# Side-chain choices in a minibinder against DisA

The target was the DAC domain of the DNA integrity scanning protein DisA from Beutenbergia cavernae.

Target sequence: DPTGRAVLRAVAPGTELRDGLERILRGRTGALIVLGYDEVVEEMCSGGFVLDVAFSATRLRELAKMDGAIVLDRGATRVLRAAVQLLPDAAIETGESGTRHRTAERAAKQTGFPVISVSQSMRIVAIYSDGRRWVLEDS

Starting binder: DDDELDEDEEEVLKKVKEVMKLHGIYFNTGGLSEKEKKKYYKSFAKKVKKFEKNKEEVEELKKEYKEAEDKEDKLEVFLIYFVKVLYMN

Backbone model:
Amino acid sequence: DPTGRAVLRAVAPGTELRDGLERILRGRTGALIVLGYDEVVEEMCSGGFVLDVAFSATRLRELAKMDGAIVLDRGATRVLRAAVQLLPDAAIETGESGTRHRTAERAAKQTGFPVISVSQSMRIVAIYSDGRRWVLEDS
Amino acid sequence: DDDELDEDEEEVLKKVKEVMKLHGIYFNTGGLSEKEKKKYYKSFAKKVKKFEKNKEEVEELKKEYKEAEDKEDKLEVFLIYFVKVLYMN
């Protein structure tokens, strides 16, 4: 599973992405993060901001304070969108109960990219990719 | 009409957009009509004016931005400012 291996490597302990997700989890906000960009992702995003800045855990944490989603490139080296409303096809089935988690699952299915959902209340990081779900817990 | 920017709103928007441009940041207005864009810009300008009533905090951020050593450090300060302008909770 190349996509699963890439996802696991991107969020492995010690990576900038993992550090950023843990910082968000310890904060008071959630997050919705798309790990990849193409025309499908572009069309799914409404509003917010276009950027192309170096990714860092600190920057991810700061941007996550805003409502909406963050879009990174596939390698998690650049931040490409922030504060965008993700509008996946509502007809896509999801087994999730939370709105953020449902949006993440639908977006992952529609785009084919991993989508990460951080829930402060549940204190989990959920990653949706290839019809699968991984849960990372606060370390 | 009600969606038109007044002089103060135009000035604050221009200043923020200049800093945004320096850092490669742009509003994502694709797919918006001209009326929707005007509404969006007016809403943002109002948020800038509201946040900038916090004179002491704004002056501290401006000082930190000016004193930052390189472009990446300036970006970090700008993003803090930008998020505070947009943060509603």
């Amino acid at each position: 599973d190349p996509t699963g291996r890439a996802v696991l490597r991107a969020v492995a302990p010690g990576t900038e992405l993992r550090d950023g997700l843990e910082r968000i989890l310890r904060g008071r906000t959630g997050a919705l993060i798309v790990l990849g960009y193409d025309e499908v992702v572009e069309e799914m995003c409404s509003g917010g901001f276009v950027l192309d800045v170096a990714f860092s855990a600190t920057r991810l944490r700061e941007l996550a304070k805003m409502d909406g989603a963050i879009v990174l490139d596939r390698g998690a080296t650049r931040v490409l969108r922030a504060a965008v409303q993700l509008l996946p096809d509502a007809a896509i089935e999801t087994g999730e109960s939370g709105t953020r988690h449902r949006t993440a699952e639908r977006a992952a299915k529609q785009t084919g990219f991993p989508v990460i959902s951080v829930s402060q209340s549940m204190r989990i990081v959920a990653i949706y990719s290839d019809g699968r779900r991984w849960v990372l817990e606060d370390s | 009409d009600d969606d038109e920017l007044d002089e103060d709103e135009e000035e604050v928007l221009k200043k923020v957009k200049e800093v945004m441009k320096l850092h490669g940041i742009y509003f994502n207005t694709g797919g918006l009509s001209e009326k929707e864009k005007k509404k969006y810009y007016k809403s943002f300008a109002k948020k800038v004016k509201k946040f900038e009533k916090n004179k002491e905090e704004v002056e501290e951020l401006k000082k930190e931005y000016k004193e930052a050593e390189d472009k990446e450090d300036k970006l970090e300060v700008f993003l803090i400012y930008f998020v505070k302008v947009l943060y509603m909770n």

All structures and outcomes here were computed, and none was checked by experiment.

## 1. Phenylalanine 27 to asparagine

Phe27, on the binder's strand, lay against target Phe49. The swap left the ranking about level, and the starting design remained the incumbent, the best so far. Asn27 still touched that ring, suggesting that an aromatic side chain was dispensable here.

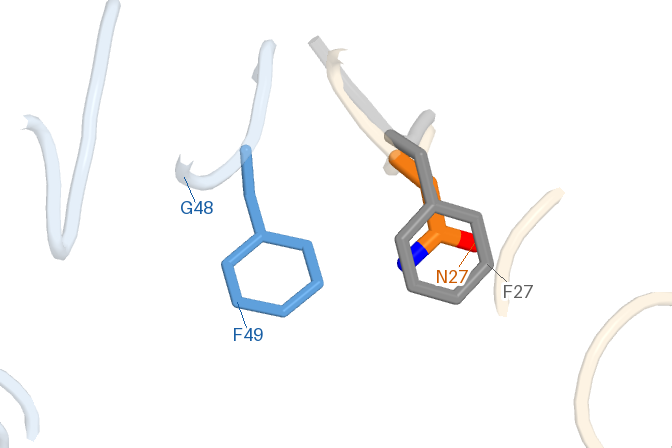
Phenylalanine 27 to asparagine beside target Gly48 and Phe49, with the old side chain gray, the new one orange and target residues blue. In every panel, a dashed line is a polar contact in that particular model; a bond that most other predictions lack is treated as absent in the text.

## 2. Asparagine 28 to histidine

Binder Asn28 hydrogen-bonded to the backbone of target Gly47, paired backbones with Gly48, and nestled against Gly47, Phe49 and Val50. Predicted binding was far weaker with histidine, and the swap was dropped. The binder could no longer be placed reliably. Perhaps the larger ring could not reproduce the small amide's fit.

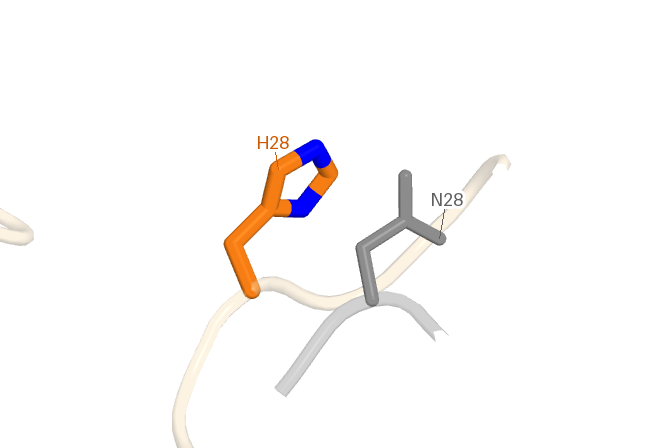
Asparagine 28 to histidine, with the old binder overlaid on the new pose and no target residue near enough to draw.

## 3. Glycine 24 to glutamate and leucine 86 to aspartate

Gly24, in a binder loop, grazed target Val50, Leu51 and Asp52, while Leu86, on binder helix 4, rested on target Phe49 and Met66. The pair ranked far worse, so the incumbent stayed. No trustworthy pose emerged. Burying a charge at 86 or losing glycine's flexibility at 24 could each have been responsible.

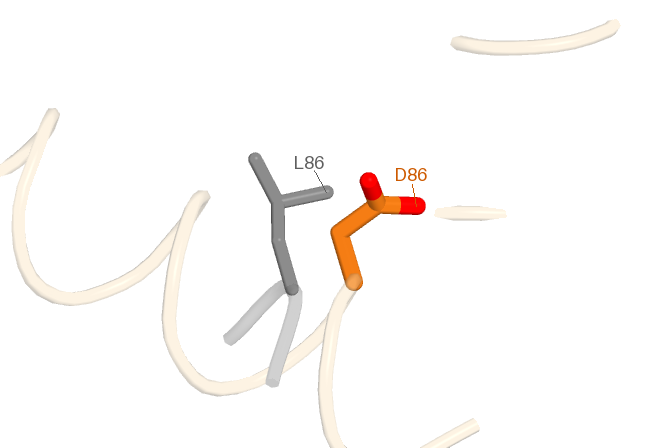
Leucine 86 to aspartate, with the old binder superimposed on the new pose and no target residue within drawing range.

## 4. Tyrosine 87 to asparagine

Tyr87, on binder helix 4, only brushed target Lys65. Predicted affinity increased, and this variant became the incumbent. Asn87 hydrogen-bonded to that lysine's backbone, while binder Tyr40 and Phe44 gained packing against target Gly48 and Phe49, respectively. Removing the bulky ring may have let the binder settle more closely.

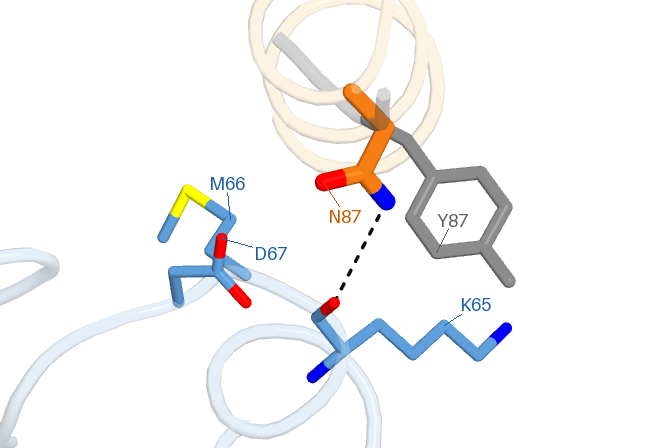
Tyrosine 87 to asparagine near target Lys65, Met66 and Asp67.

## 5. Glutamate 72 to aspartate

Glu72, on binder helix 4, formed a salt bridge with target Arg59. Shortening it made little difference to predicted binding, and glutamate was kept. Asp72 made the same bridge, so either acid apparently had enough reach.

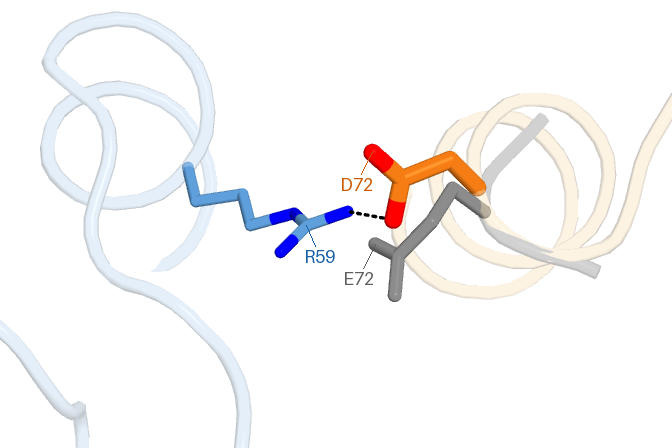
Glutamate 72 to aspartate beside target Arg59.

## 6. Leucine 79 to tyrosine

Leu79, on binder helix 4, leaned on target Arg59. Predicted affinity decreased sharply, and the incumbent stood. Tyr79 reached target Leu51 and Val53 as well as Arg59, but binder Ile25, Tyr40 and Leu75 lost their respective packing against target Phe49, Gly48 and Val53. The large ring probably acted as a wedge, gaining contacts at the expense of the wider fit.

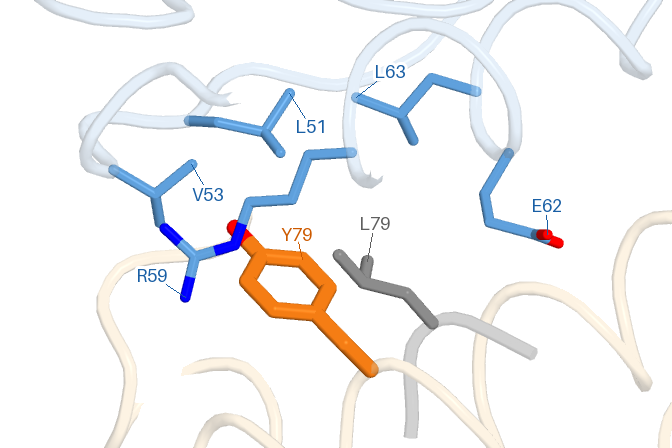
Leucine 79 to tyrosine among target Leu51, Val53, Arg59, Glu62 and Leu63.

## 7. Isoleucine 25 to serine and leucine 75 to alanine

The binder's loop residue Ile25 touched target Phe49, and its helix 4 residue Leu75 met target Val53 and Arg59. This step ranked far worse and was discarded. Ser25 contacted target Leu51 instead, and Ala75 had no lasting partner. Despite some gains elsewhere, target Phe49 also lost contact with binder Phe27 and Phe44. Reduced hydrophobic burial was a likely cause, though neither swap was tested alone.

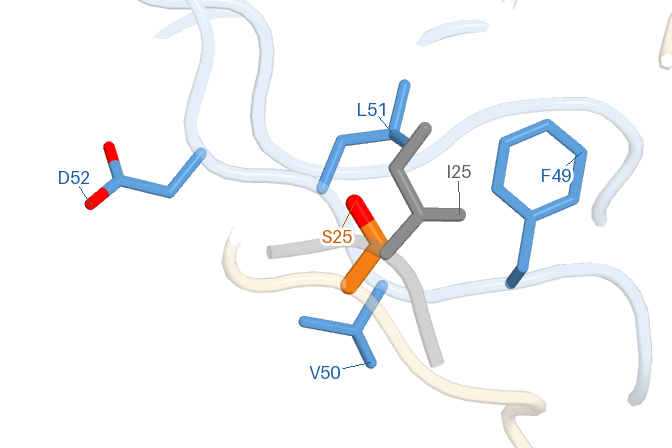
Isoleucine 25 to serine near target Phe49, Val50, Leu51 and Asp52.

## 8. Phenylalanine 27 to tyrosine and asparagine 28 to leucine

On the binder's strand, Phe27 contacted target Phe49, and Asn28 hydrogen-bonded to target Gly47 and Gly48. Predicted binding was much weaker, and neither swap was kept. The binder's placement became uncertain. Leucine's side chain cannot form hydrogen bonds, and step 2 also cast suspicion on position 28, but a contribution from tyrosine could not be excluded.

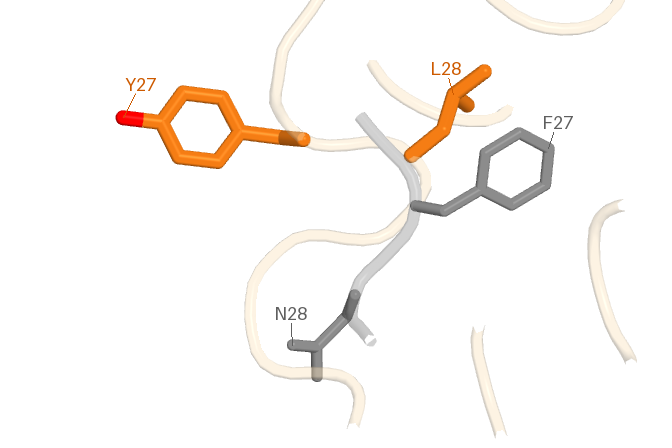
Asparagine 28 to leucine and phenylalanine 27 to tyrosine, with the old binder laid over the new pose and no target residue close enough to show.

## 9. Leucine 79 to isoleucine

This step returned to binder Leu79, which sat against target Arg59. The variant ranked about even with the incumbent, so leucine stayed. Ile79 touched target Arg59, Glu62 and Leu63, and binder Ile80 also met that glutamate. An aliphatic side chain of equal size seemed to fit, although the added contacts brought no clear benefit.

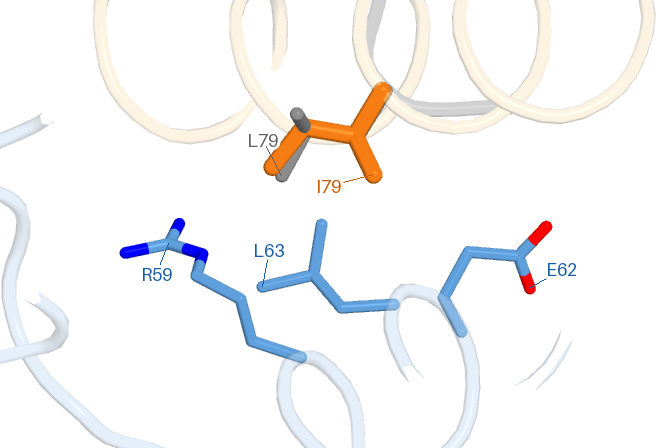
Leucine 79 to isoleucine beside target Arg59, Glu62 and Leu63.

## 10. Tyrosine 26 to methionine and asparagine 87 to lysine

Tyr26, on the binder's strand, paired backbones with target Val50, and binder Asn87 bonded to the backbone of target Lys65. Predicted affinity hardly moved, leaving the incumbent in place. Met26 kept the pairing, which needs no particular side chain, and added packing against the valine. Lys87 lost the hydrogen bond. Unless the swaps offset each other, step 4 may have owed more to removing tyrosine than to that bond.

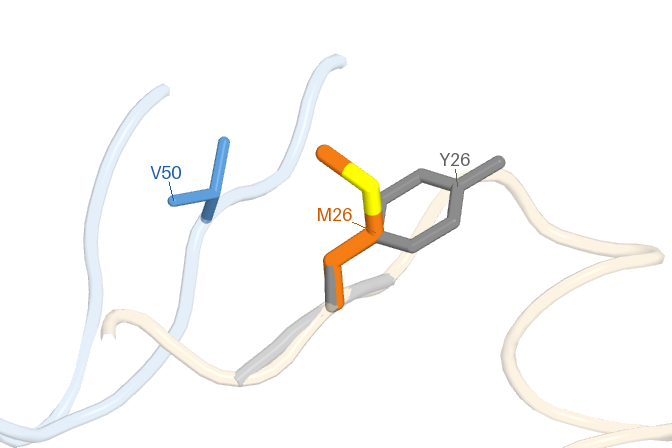
Tyrosine 26 to methionine beside target Val50.

## 11. Glutamate 76 to aspartate

Glu76, on binder helix 4, lay against target Arg59 and formed a salt bridge with it. Predicted binding was slightly stronger, making this the new incumbent. Asp76 retained the bridge without the packing, and binder Glu72 gained a backbone hydrogen bond to the same arginine. The shorter acid may have positioned the arginine a little better.

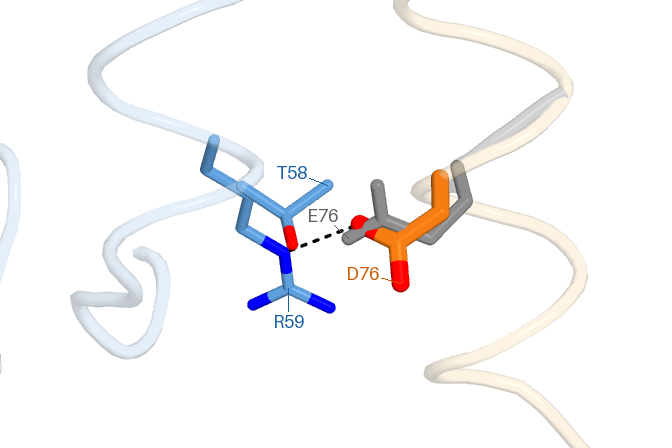
Glutamate 76 to aspartate near target Thr58 and Arg59.

## 12. Leucine 79 to histidine and isoleucine 80 to glutamine

These neighbours on binder helix 4 contacted target Arg59 and Glu62, respectively. A large decrease in predicted affinity followed, and both swaps were dropped. His79 touched target Arg59 and Leu63, while Gln80 scarcely reached Glu62. Binder Leu75 lost contact with target Arg59, as did binder Ile25 with target Leu51. A poorly fitting ring at 79 would agree with step 6, but glutamine may have shared the blame.

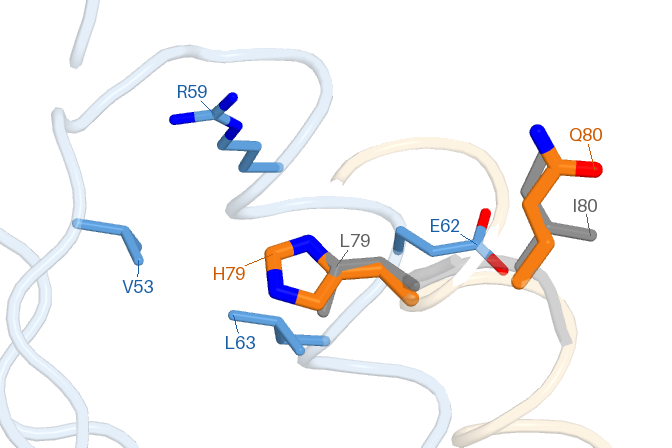
Leucine 79 to histidine and isoleucine 80 to glutamine among target Val53, Arg59, Glu62 and Leu63.

## 13. Valine 83 to arginine

Val83, on binder helix 4, sat among target Glu62, Lys65 and Met66. The ranking was essentially unchanged, and valine remained. Arg83 formed a salt bridge with the glutamate and still touched the other two, but brought its positive charge near the lysine's. That repulsion, along with binder Met20 and Phe27 losing contact with target Phe49, plausibly cancelled the gain.

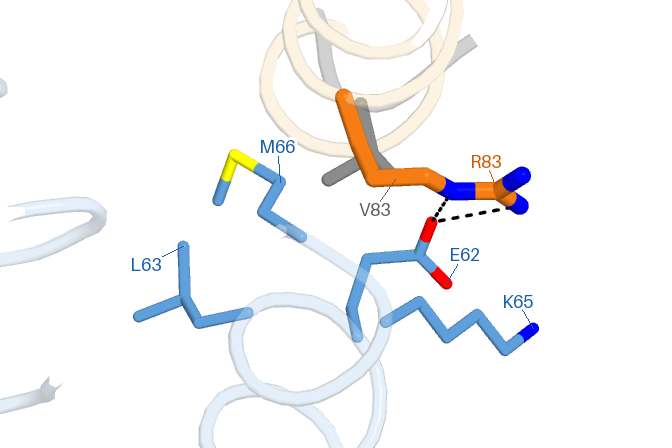
Valine 83 to arginine among target Glu62, Leu63, Lys65 and Met66.

## 14. Phenylalanine 82 to leucine and leucine 86 to methionine

Both residues, on binder helix 4, pressed against target Phe49, and Leu86 also met target Met66. Together the swaps ranked better and entered the incumbent. Leu82 and Met86 kept the same partners. Binder Asn28 gained a backbone-to-backbone hydrogen bond with target Gly47, while binder Ile25 lost contact with target Leu51. Reshaping the hydrophobic patch may have improved strand pairing, though neither swap could be credited alone.

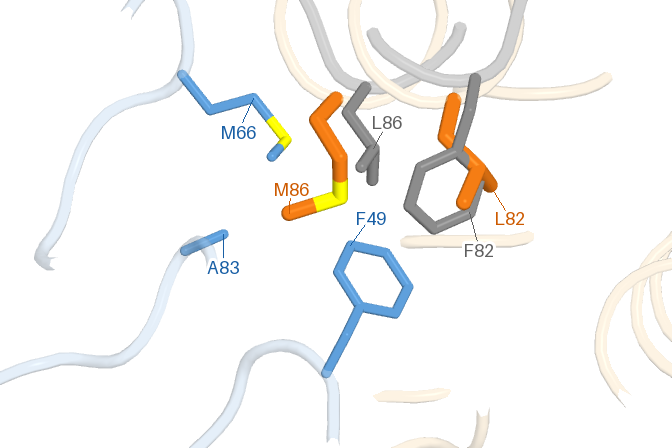
Leucine 86 to methionine and phenylalanine 82 to leucine near target Phe49, Met66 and Ala83.

## What the predictions favored

The best design came from step 14 and carried Asp76, Leu82, Met86 and Asn87. It ranked far better than the start, with a confidently predicted interface.

Final binder: DDDELDEDEEEVLKKVKEVMKLHGIYFNTGGLSEKEKKKYYKSFAKKVKKFEKNKEEVEELKKEYKEAEDKEDKLDVFLIYLVKVMNMN

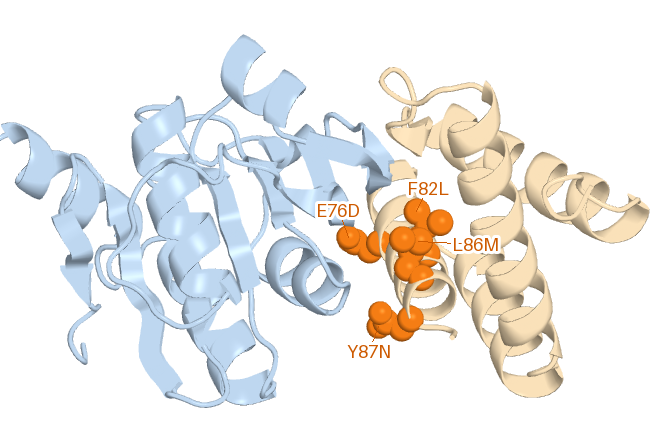
The final complex, with the target pale blue, the binder pale orange and side chains that differ from the start as orange spheres.

The predictions favored a binder strand paired with target Gly47, Gly48 and Val50. Asparagine appeared important at binder position 28, whereas 26 and 27 were more tolerant. Around target Phe49 and Met66, the favored surface was hydrophobic, including binder Ile25, Leu82, Val83 and Met86. Nearby, asparagine suited binder position 87 better than tyrosine.

At target Arg59, the predictions favored acids at binder positions 72 and 76, with a slight preference for aspartate at 76, supported by leucine at 75 and leucine or isoleucine at 79.

They argued against rings at binder position 79, replacing Asn28, trimming 25 and 75 together, and placing acids at both 24 and 86. Extra contacts or an extra salt bridge did not by themselves ensure stronger predicted binding.